Client: My target is a THUMP domain-containing protein from Sulfolobaceae, possibly just one domain of it: MEEPKLILTVKNNKNNKCIIEILNRLYLKDLNSKAEEIIKNVILVYTSLTPIMAYGLLISAPPSCLAKIYPVDLVIHSVKEREIIDKITEFLKKNIQFKTFYVDCYDRGIKINCREVEIGIGIGLRGFASVDYKNPEKVIVVNVIKDSTYMSVIKKGQEKVSVISLR

The starting design is a 68-residue minibinder: SRELQKEKYRVLERILKVSQRLKRVEEESAANGGANQGEIRRLEARLARLKQEVKRVREQIAAAEAAQ

Computed backbone of the complex, before any changes:
Amino acid sequence: MEEPKLILTVKNNKNNKCIIEILNRLYLKDLNSKAEEIIKNVILVYTSLTPIMAYGLLISAPPSCLAKIYPVDLVIHSVKEREIIDKITEFLKKNIQFKTFYVDCYDRGIKINCREVEIGIGIGLRGFASVDYKNPEKVIVVNVIKDSTYMSVIKKGQEKVSVISLR
Amino acid sequence: SRELQKEKYRVLERILKVSQRLKRVEEESAANGGANQGEIRRLEARLARLKQEVKRVREQIAAAEAAQ
Repeated sequence: MEEPKLILTVKNNKNNKCIIEILNRLYLKDLNSKAEEIIKNVILVYTSLTPIMAYGLLISAPPSCLAKIYPVDLVIHSVKEREIIDKITEFLKKNIQFKTFYVDCYDRGIKINCREVEIGIGIGLRGFASVDYKNPEKVIVVNVIKDSTYMSVIKKGQEKVSVISLR
Repeated sequence: SRELQKEKYRVLERILKVSQRLKRVEEESAANGGANQGEIRRLEARLARLKQEVKRVREQIAAAEAAQ
């Protein structure tokens, strides 16, 4: 089973046109790329490209429908808060590349205790990095969607797409 | 050229529709013990042909732009 490399959020309800524009970009580098709306306004991208390459390909000429682009650094096949916390902290302790951070958790189409996840990861990384809401080196984004959890480690604001309004 | 761009987007629309149909047939197949394998193979072949078509149209666009 392929794991997604990107999570995309959509600001306009034109999802078929949006997917066409996404594929137009991805096909520049990978004709086997797939884009799937897994829940309303949330699209998963599957590709042979790395998360950062796929992210770069979209952000350099973003489809107008996109609101946010998250490169996926870890997939967790669970939506249970403790398992999310444990797997993310274990992964980051082995691969930590920042001194300061905060955590943003989004439950999309499912309800979980995102505050527990945010707090749990903050506590779990004590001694390795410090929580800083004002000037973090990185933001740990946790997207919980249907039956799985997707973690991204990004710079503050990196996920946002600047779009020019079309008339 | 504008006509080549329109053709590219027509092929991309076909790719999307075939991909959506393939996904639905694959889900039905899984629910019905692997039925519809012939339809799955036909849709996969059509999808592969459409992907090569979009690549060819993109090459034609690039050639037309280089000639300007």

How does it sit?

Consultant: The structures and effects here are all computed, and none is confirmed by experiment. Two binder helices lie against a mostly helical patch. On helix 1, K8 and Y9 hydrogen-bond to target N24, while Y9, L12, E13 and L16 gather around target I20. Further along, Q20 bonds to target N16 and K23 pairs with target E36. On helix 2, K51, V54, K55 and R58 cover target Y27, L28 and L31.

Client: What does E53Q do?

Consultant: E53, on helix 2, has no lasting contact with the target. The variant ranks about the same. Glutamine finds no partner either, so this charge probably matters little, although K51 gains packing against target L31. The parent sequence keeps E53.

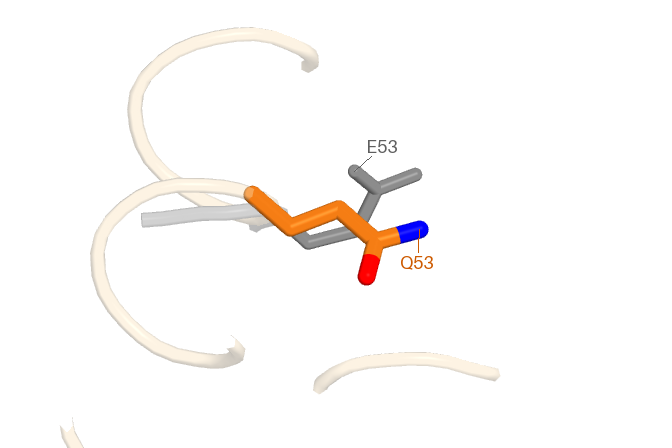
E53Q, with the old side chain gray and the new one orange; target residues, blue in other close-ups, are too distant to appear. The close-ups each come from a single predicted structure, whose polar contacts are dashed; only those that persist from model to model count as bonds in the text.

Client: And K51E?

Consultant: K51 rests against target Y27 and hydrogen-bonds to the backbone of target L31. The predicted effect is strongly negative, and the binder can no longer be placed reliably. Glutamate cannot donate a hydrogen bond to a backbone carbonyl, which may be part of the reason.

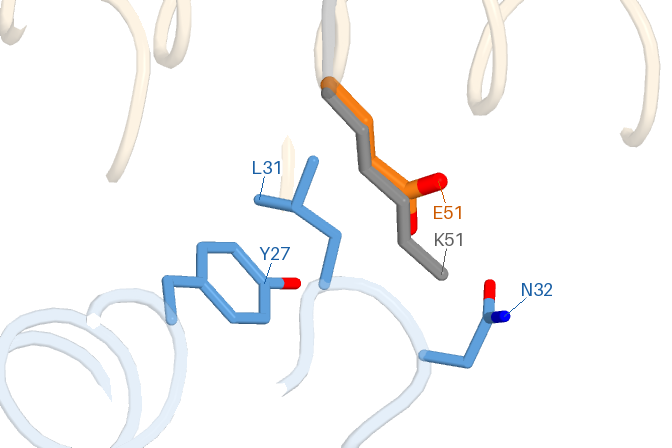
K51E laid onto the parent's pose, with target Y27, L31 and N32.

Client: What about Q20E, on helix 1?

Consultant: Q20 hydrogen-bonds to N16 in a target loop. This variant ranks lower. Glutamate only grazes that asparagine, and binder L16 loses target I20, though K51 gains packing on target L31. The neutral amide seems the better partner.

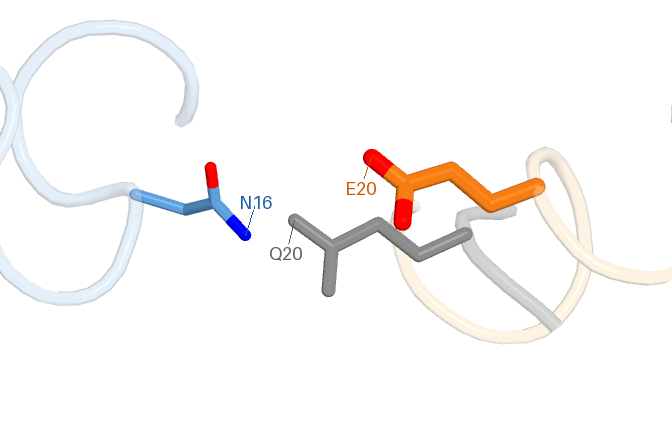
Q20E beside target N16.

Client: How does Y9R fare?

Consultant: Y9 lies on target I20 and hydrogen-bonds to target N24. The mutation is predicted to impair binding, and the binder's position becomes uncertain. Arginine offers hydrogen bonds, but probably covers the isoleucine less well than a ring does.

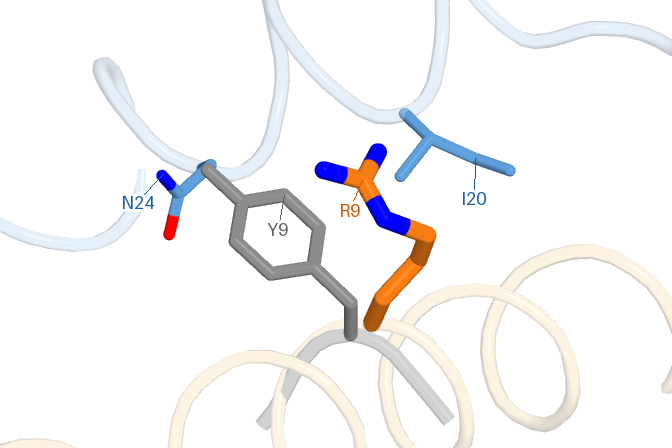
Y9R with target I20 and N24.

Client: Suppose the mutation is Q20V.

Consultant: That replaces the amide bonded to target N16, and the predicted effect is negative. Valine makes no stable contact, while packing on target L31 passes from K55 to K51. Both substitutions here give up the hydrogen bond, suggesting that it helps this parent sequence.

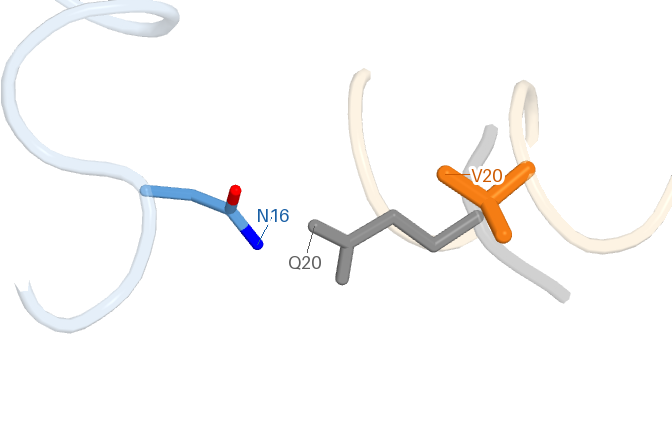
Q20V beside target N16.

Client: What happens with K8Q?

Consultant: K8, on helix 1, donates a hydrogen bond to target N24. The variant ranks far lower, with no dependable binding arrangement. Glutamine can also hydrogen-bond, so lysine's reach or charge may be what counts.

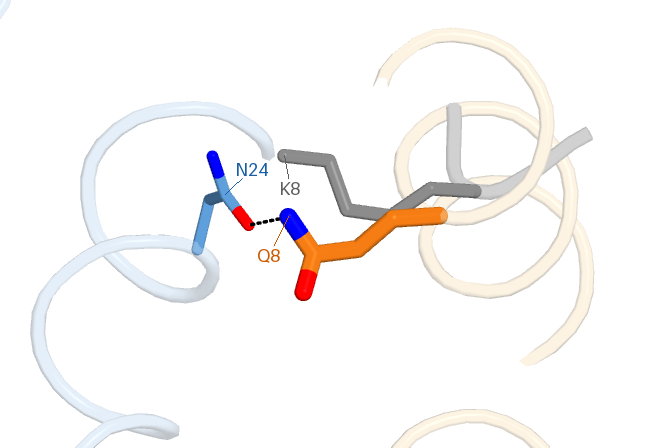
K8Q next to target N24.

Client: And I15R?

Consultant: I15, also on helix 1, just brushes target L23 and Y27. Arginine is predicted to impair binding severely. The complex is too uncertain to read contacts from, but a long, charged side chain may fit poorly beside those hydrophobic residues.

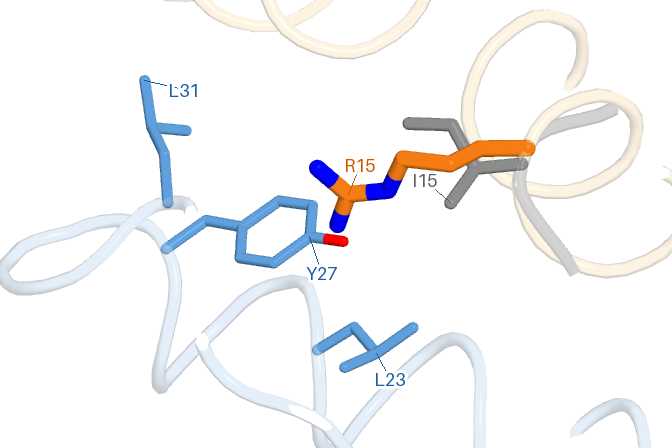
I15R superimposed on the parent's pose, with target L23, Y27 and L31.

Client: What does K23F do?

Consultant: Binder K23 forms a salt bridge with E36 on a target strand. The predicted effect is large and negative, and no clear docking emerges. Phenylalanine cannot pair with a carboxylate, which is the likely cost.

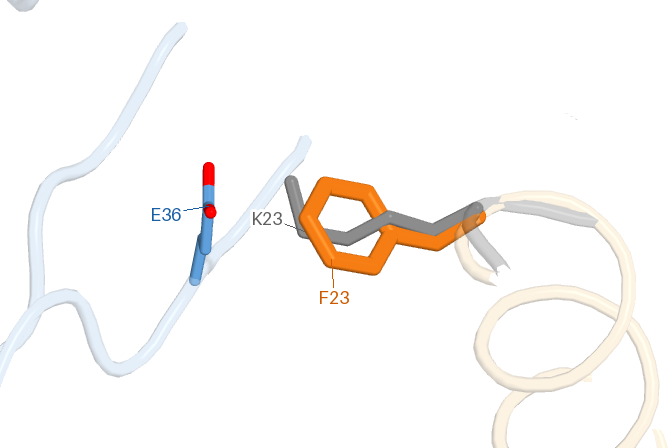
K23F laid onto the parent's pose near target E36.

Client: How about Y9S?

Consultant: The tyrosine it replaces spans target I20 and N24. This variant ranks far lower and has no trustworthy placement. Serine keeps a hydroxyl, but is presumably too short to stand in for the ring.

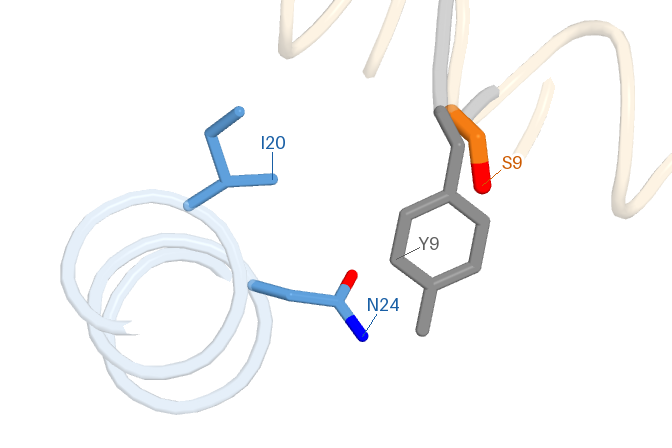
Y9S with target I20 and N24.

Client: And K8H?

Consultant: Here again the lysine bonded to target N24 is exchanged. Histidine is predicted to impair binding greatly, leaving the interface unresolved. Like glutamine, it is shorter than lysine and largely neutral, consistent with a need for length or positive charge.

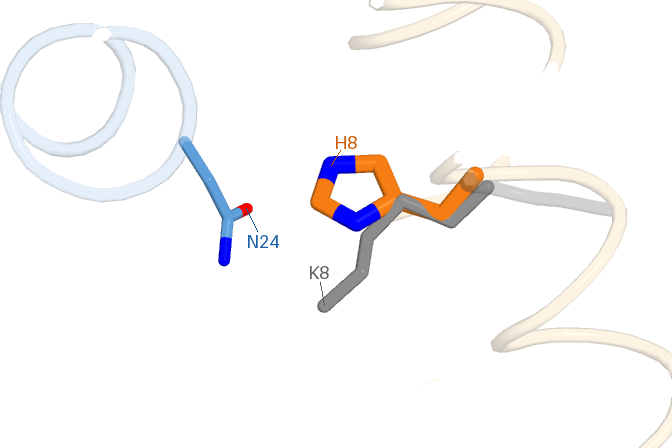
K8H next to target N24.

Client: What comes of K23D?

Consultant: K23 is the partner of target E36. With aspartate the design ranks far lower, and its orientation is in doubt. The two acids may repel, though losing the salt bridge could account for both this and the phenylalanine result.

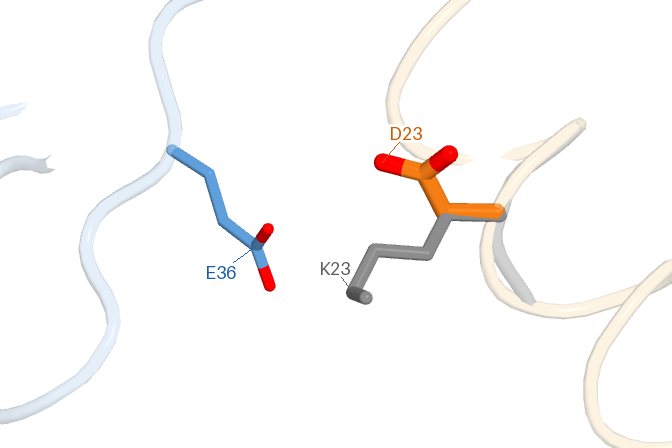
K23D superimposed on the parent's pose near target E36.

Client: Where does Y9N land?

Consultant: It removes the ring that covers target I20 and the hydroxyl bonded to target N24. The predicted effect is strongly negative, again without a well-defined complex. Arginine, serine and asparagine all fall short, which suggests that hydrogen-bonding ability is not enough here.

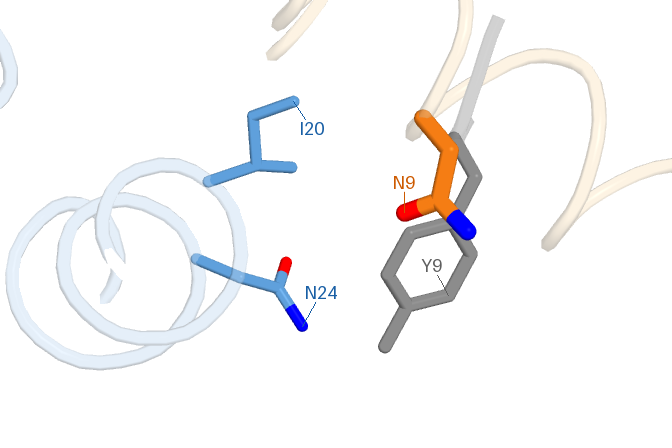
Y9N with target I20 and N24.

Client: What about L12I?

Consultant: L12 sits centrally, against target I20, N24 and Y27. The variant ranks higher and becomes the parent sequence. Isoleucine keeps those partners and adds target L23, so its branching probably fits this hydrophobic surface better. The gain comes even though binder L16 slips off target I20 and Q20 loses its bond to target N16.

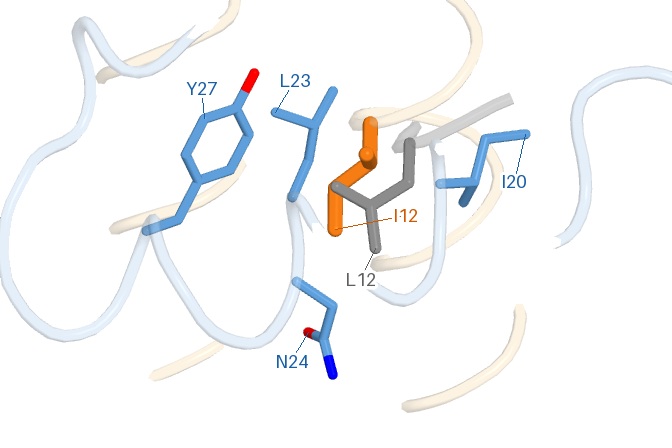
L12I among target I20, L23, N24 and Y27.

Client: On that parent sequence, what does L16S do?

Consultant: Binder L16 now leans on target N16 and I19. Serine is predicted to impair binding sharply. It makes a hydrogen bond to target N16, which apparently cannot repay the lost nonpolar packing.

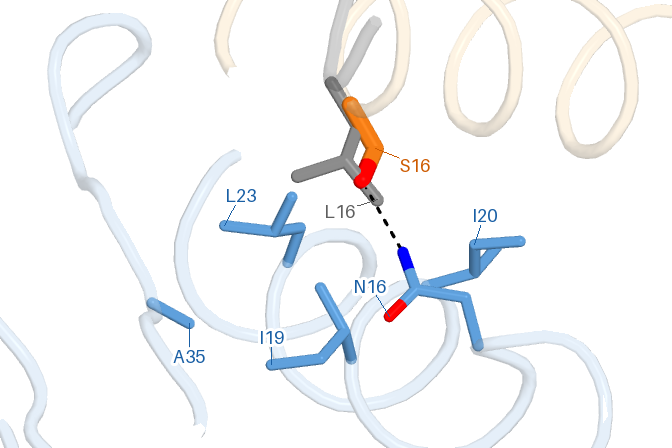
L16S with target N16, I19, I20, L23 and A35.

Client: And Y9F?

Consultant: In this parent sequence, Y9 presses against target I20 and N24 and hydrogen-bonds to the latter. The predicted effect is roughly neutral, so tyrosine stays. Phenylalanine retains the packing without the bond. Together with the earlier substitutions, that points to the ring as the useful part.

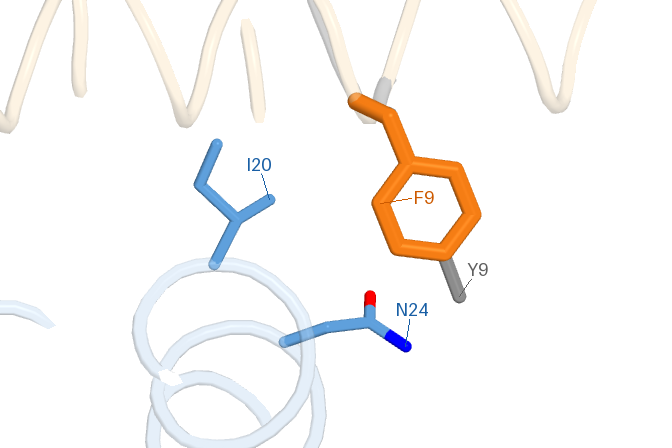
Y9F with target I20 and N24.

Client: How does R58Q fare, on helix 2?

Consultant: R58, which touches target N24 and L28 in the starting design, now hydrogen-bonds to the backbone of target Y27. The mutation is predicted to improve binding and joins L12I in the parent sequence. Glutamine preserves the backbone bond and settles against target L28. On helix 1, Q5 gains a hydrogen bond to target N24, while K8 adds packing and a backbone bond to that same residue. The smaller side chain may let both helices seat more closely.

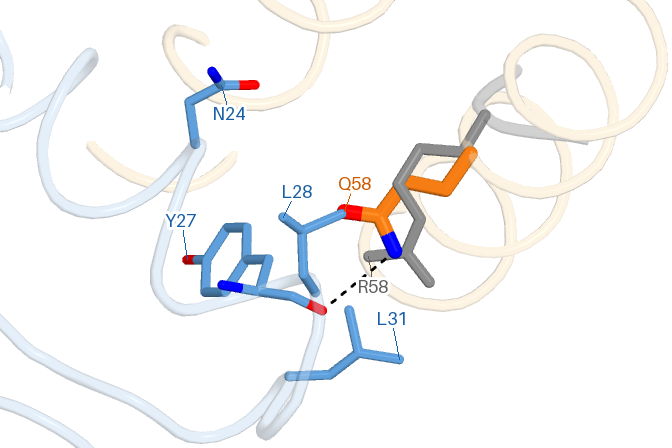
R58Q with target N24, Y27, L28 and L31.

Client: What happens with K51R?

Consultant: At this stage K51 lies against target L31 and hydrogen-bonds to target N32. The ranking is essentially unchanged, and lysine is retained. Arginine bonds to the backbone of target L31 instead. Given the glutamate result, a positively charged donor seems to suit this loop.

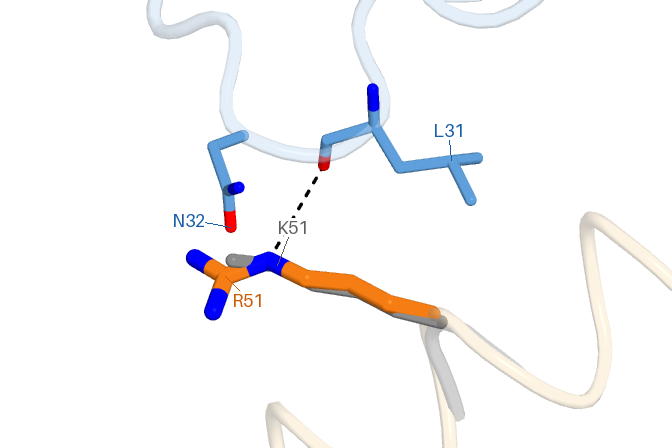
K51R beside target L31 and N32.

Client: And L16S, now that Q58 is present?

Consultant: Binder L16 here contacts target I19 and I20. The variant ranks lower. Serine has no persistent partner, and target N24 loses both its bond from Q5 and its packing with Y9. In both backgrounds, leucine's hydrophobic bulk appears to help hold helix 1 in place.

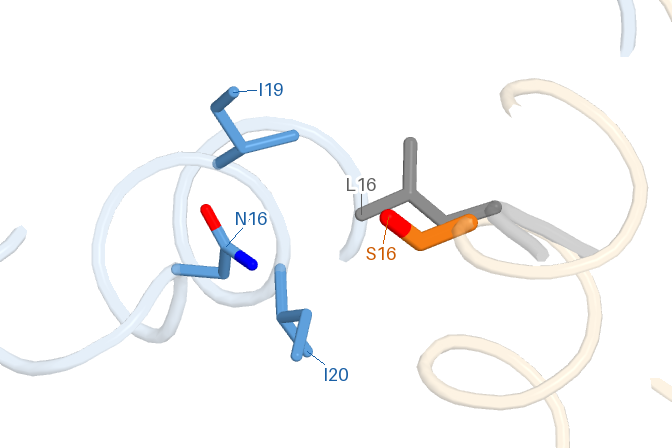
L16S with target N16, I19 and I20.

Client: What does I15W do?

Consultant: I15 now rests on target Y27. The predicted effect is strongly negative. Tryptophan meets target L23 instead, the Q5 bond and Y9 packing at target N24 disappear, and V54 leaves target L31. As with arginine, the side chain may be too large for the space.

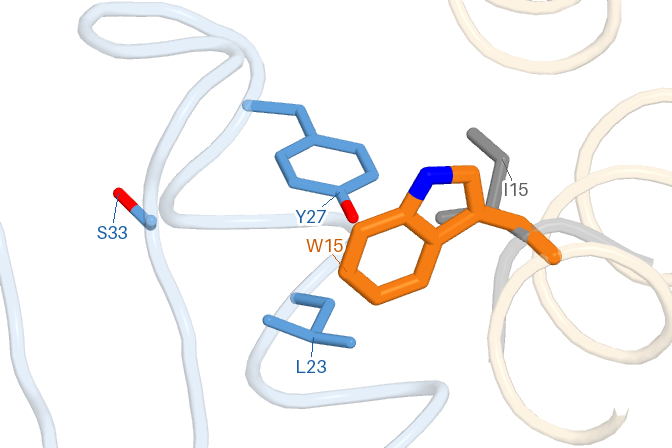
I15W with target L23, Y27 and S33.

Client: Which design comes out best overall?

Consultant: The one carrying L12I and R58Q. It ranks far higher than the start, and its interface is predicted with confidence: SRELQKEKYRVIERILKVSQRLKRVEEESAANGGANQGEIRRLEARLARLKQEVKRVQEQIAAAEAAQ

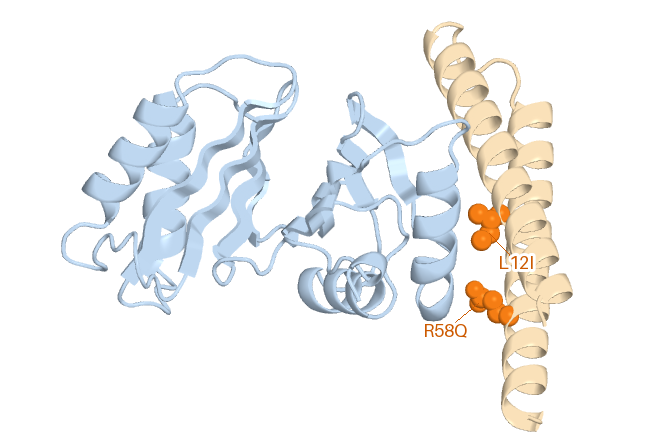
The final complex, with the target pale blue, the binder pale orange, and the L12I and R58Q side chains as orange spheres.

Client: So what does this target want from a binder?

Consultant: The predictions favor a closely fitted hydrophobic face over target I19, I20, L23 and Y27. On the binder, that means an aromatic ring at position 9, isoleucine at 12 and 15, and leucine at 16, with V54 reaching target Y27 and L31 from the other helix.

Around that face, they favor K8 bonding to target N24, K23 pairing with target E36, and lysine or arginine at 51 beside the target loop. Glutamine is preferred to arginine at 58, where it meets target L28 and the backbone of target Y27.

They argue against replacing the ring at 9 with a polar side chain, putting serine at 16, enlarging 15, or removing the positive charge at 8, 23 or 51. Glutamate and valine at 20 are also disfavored, at least in the starting design.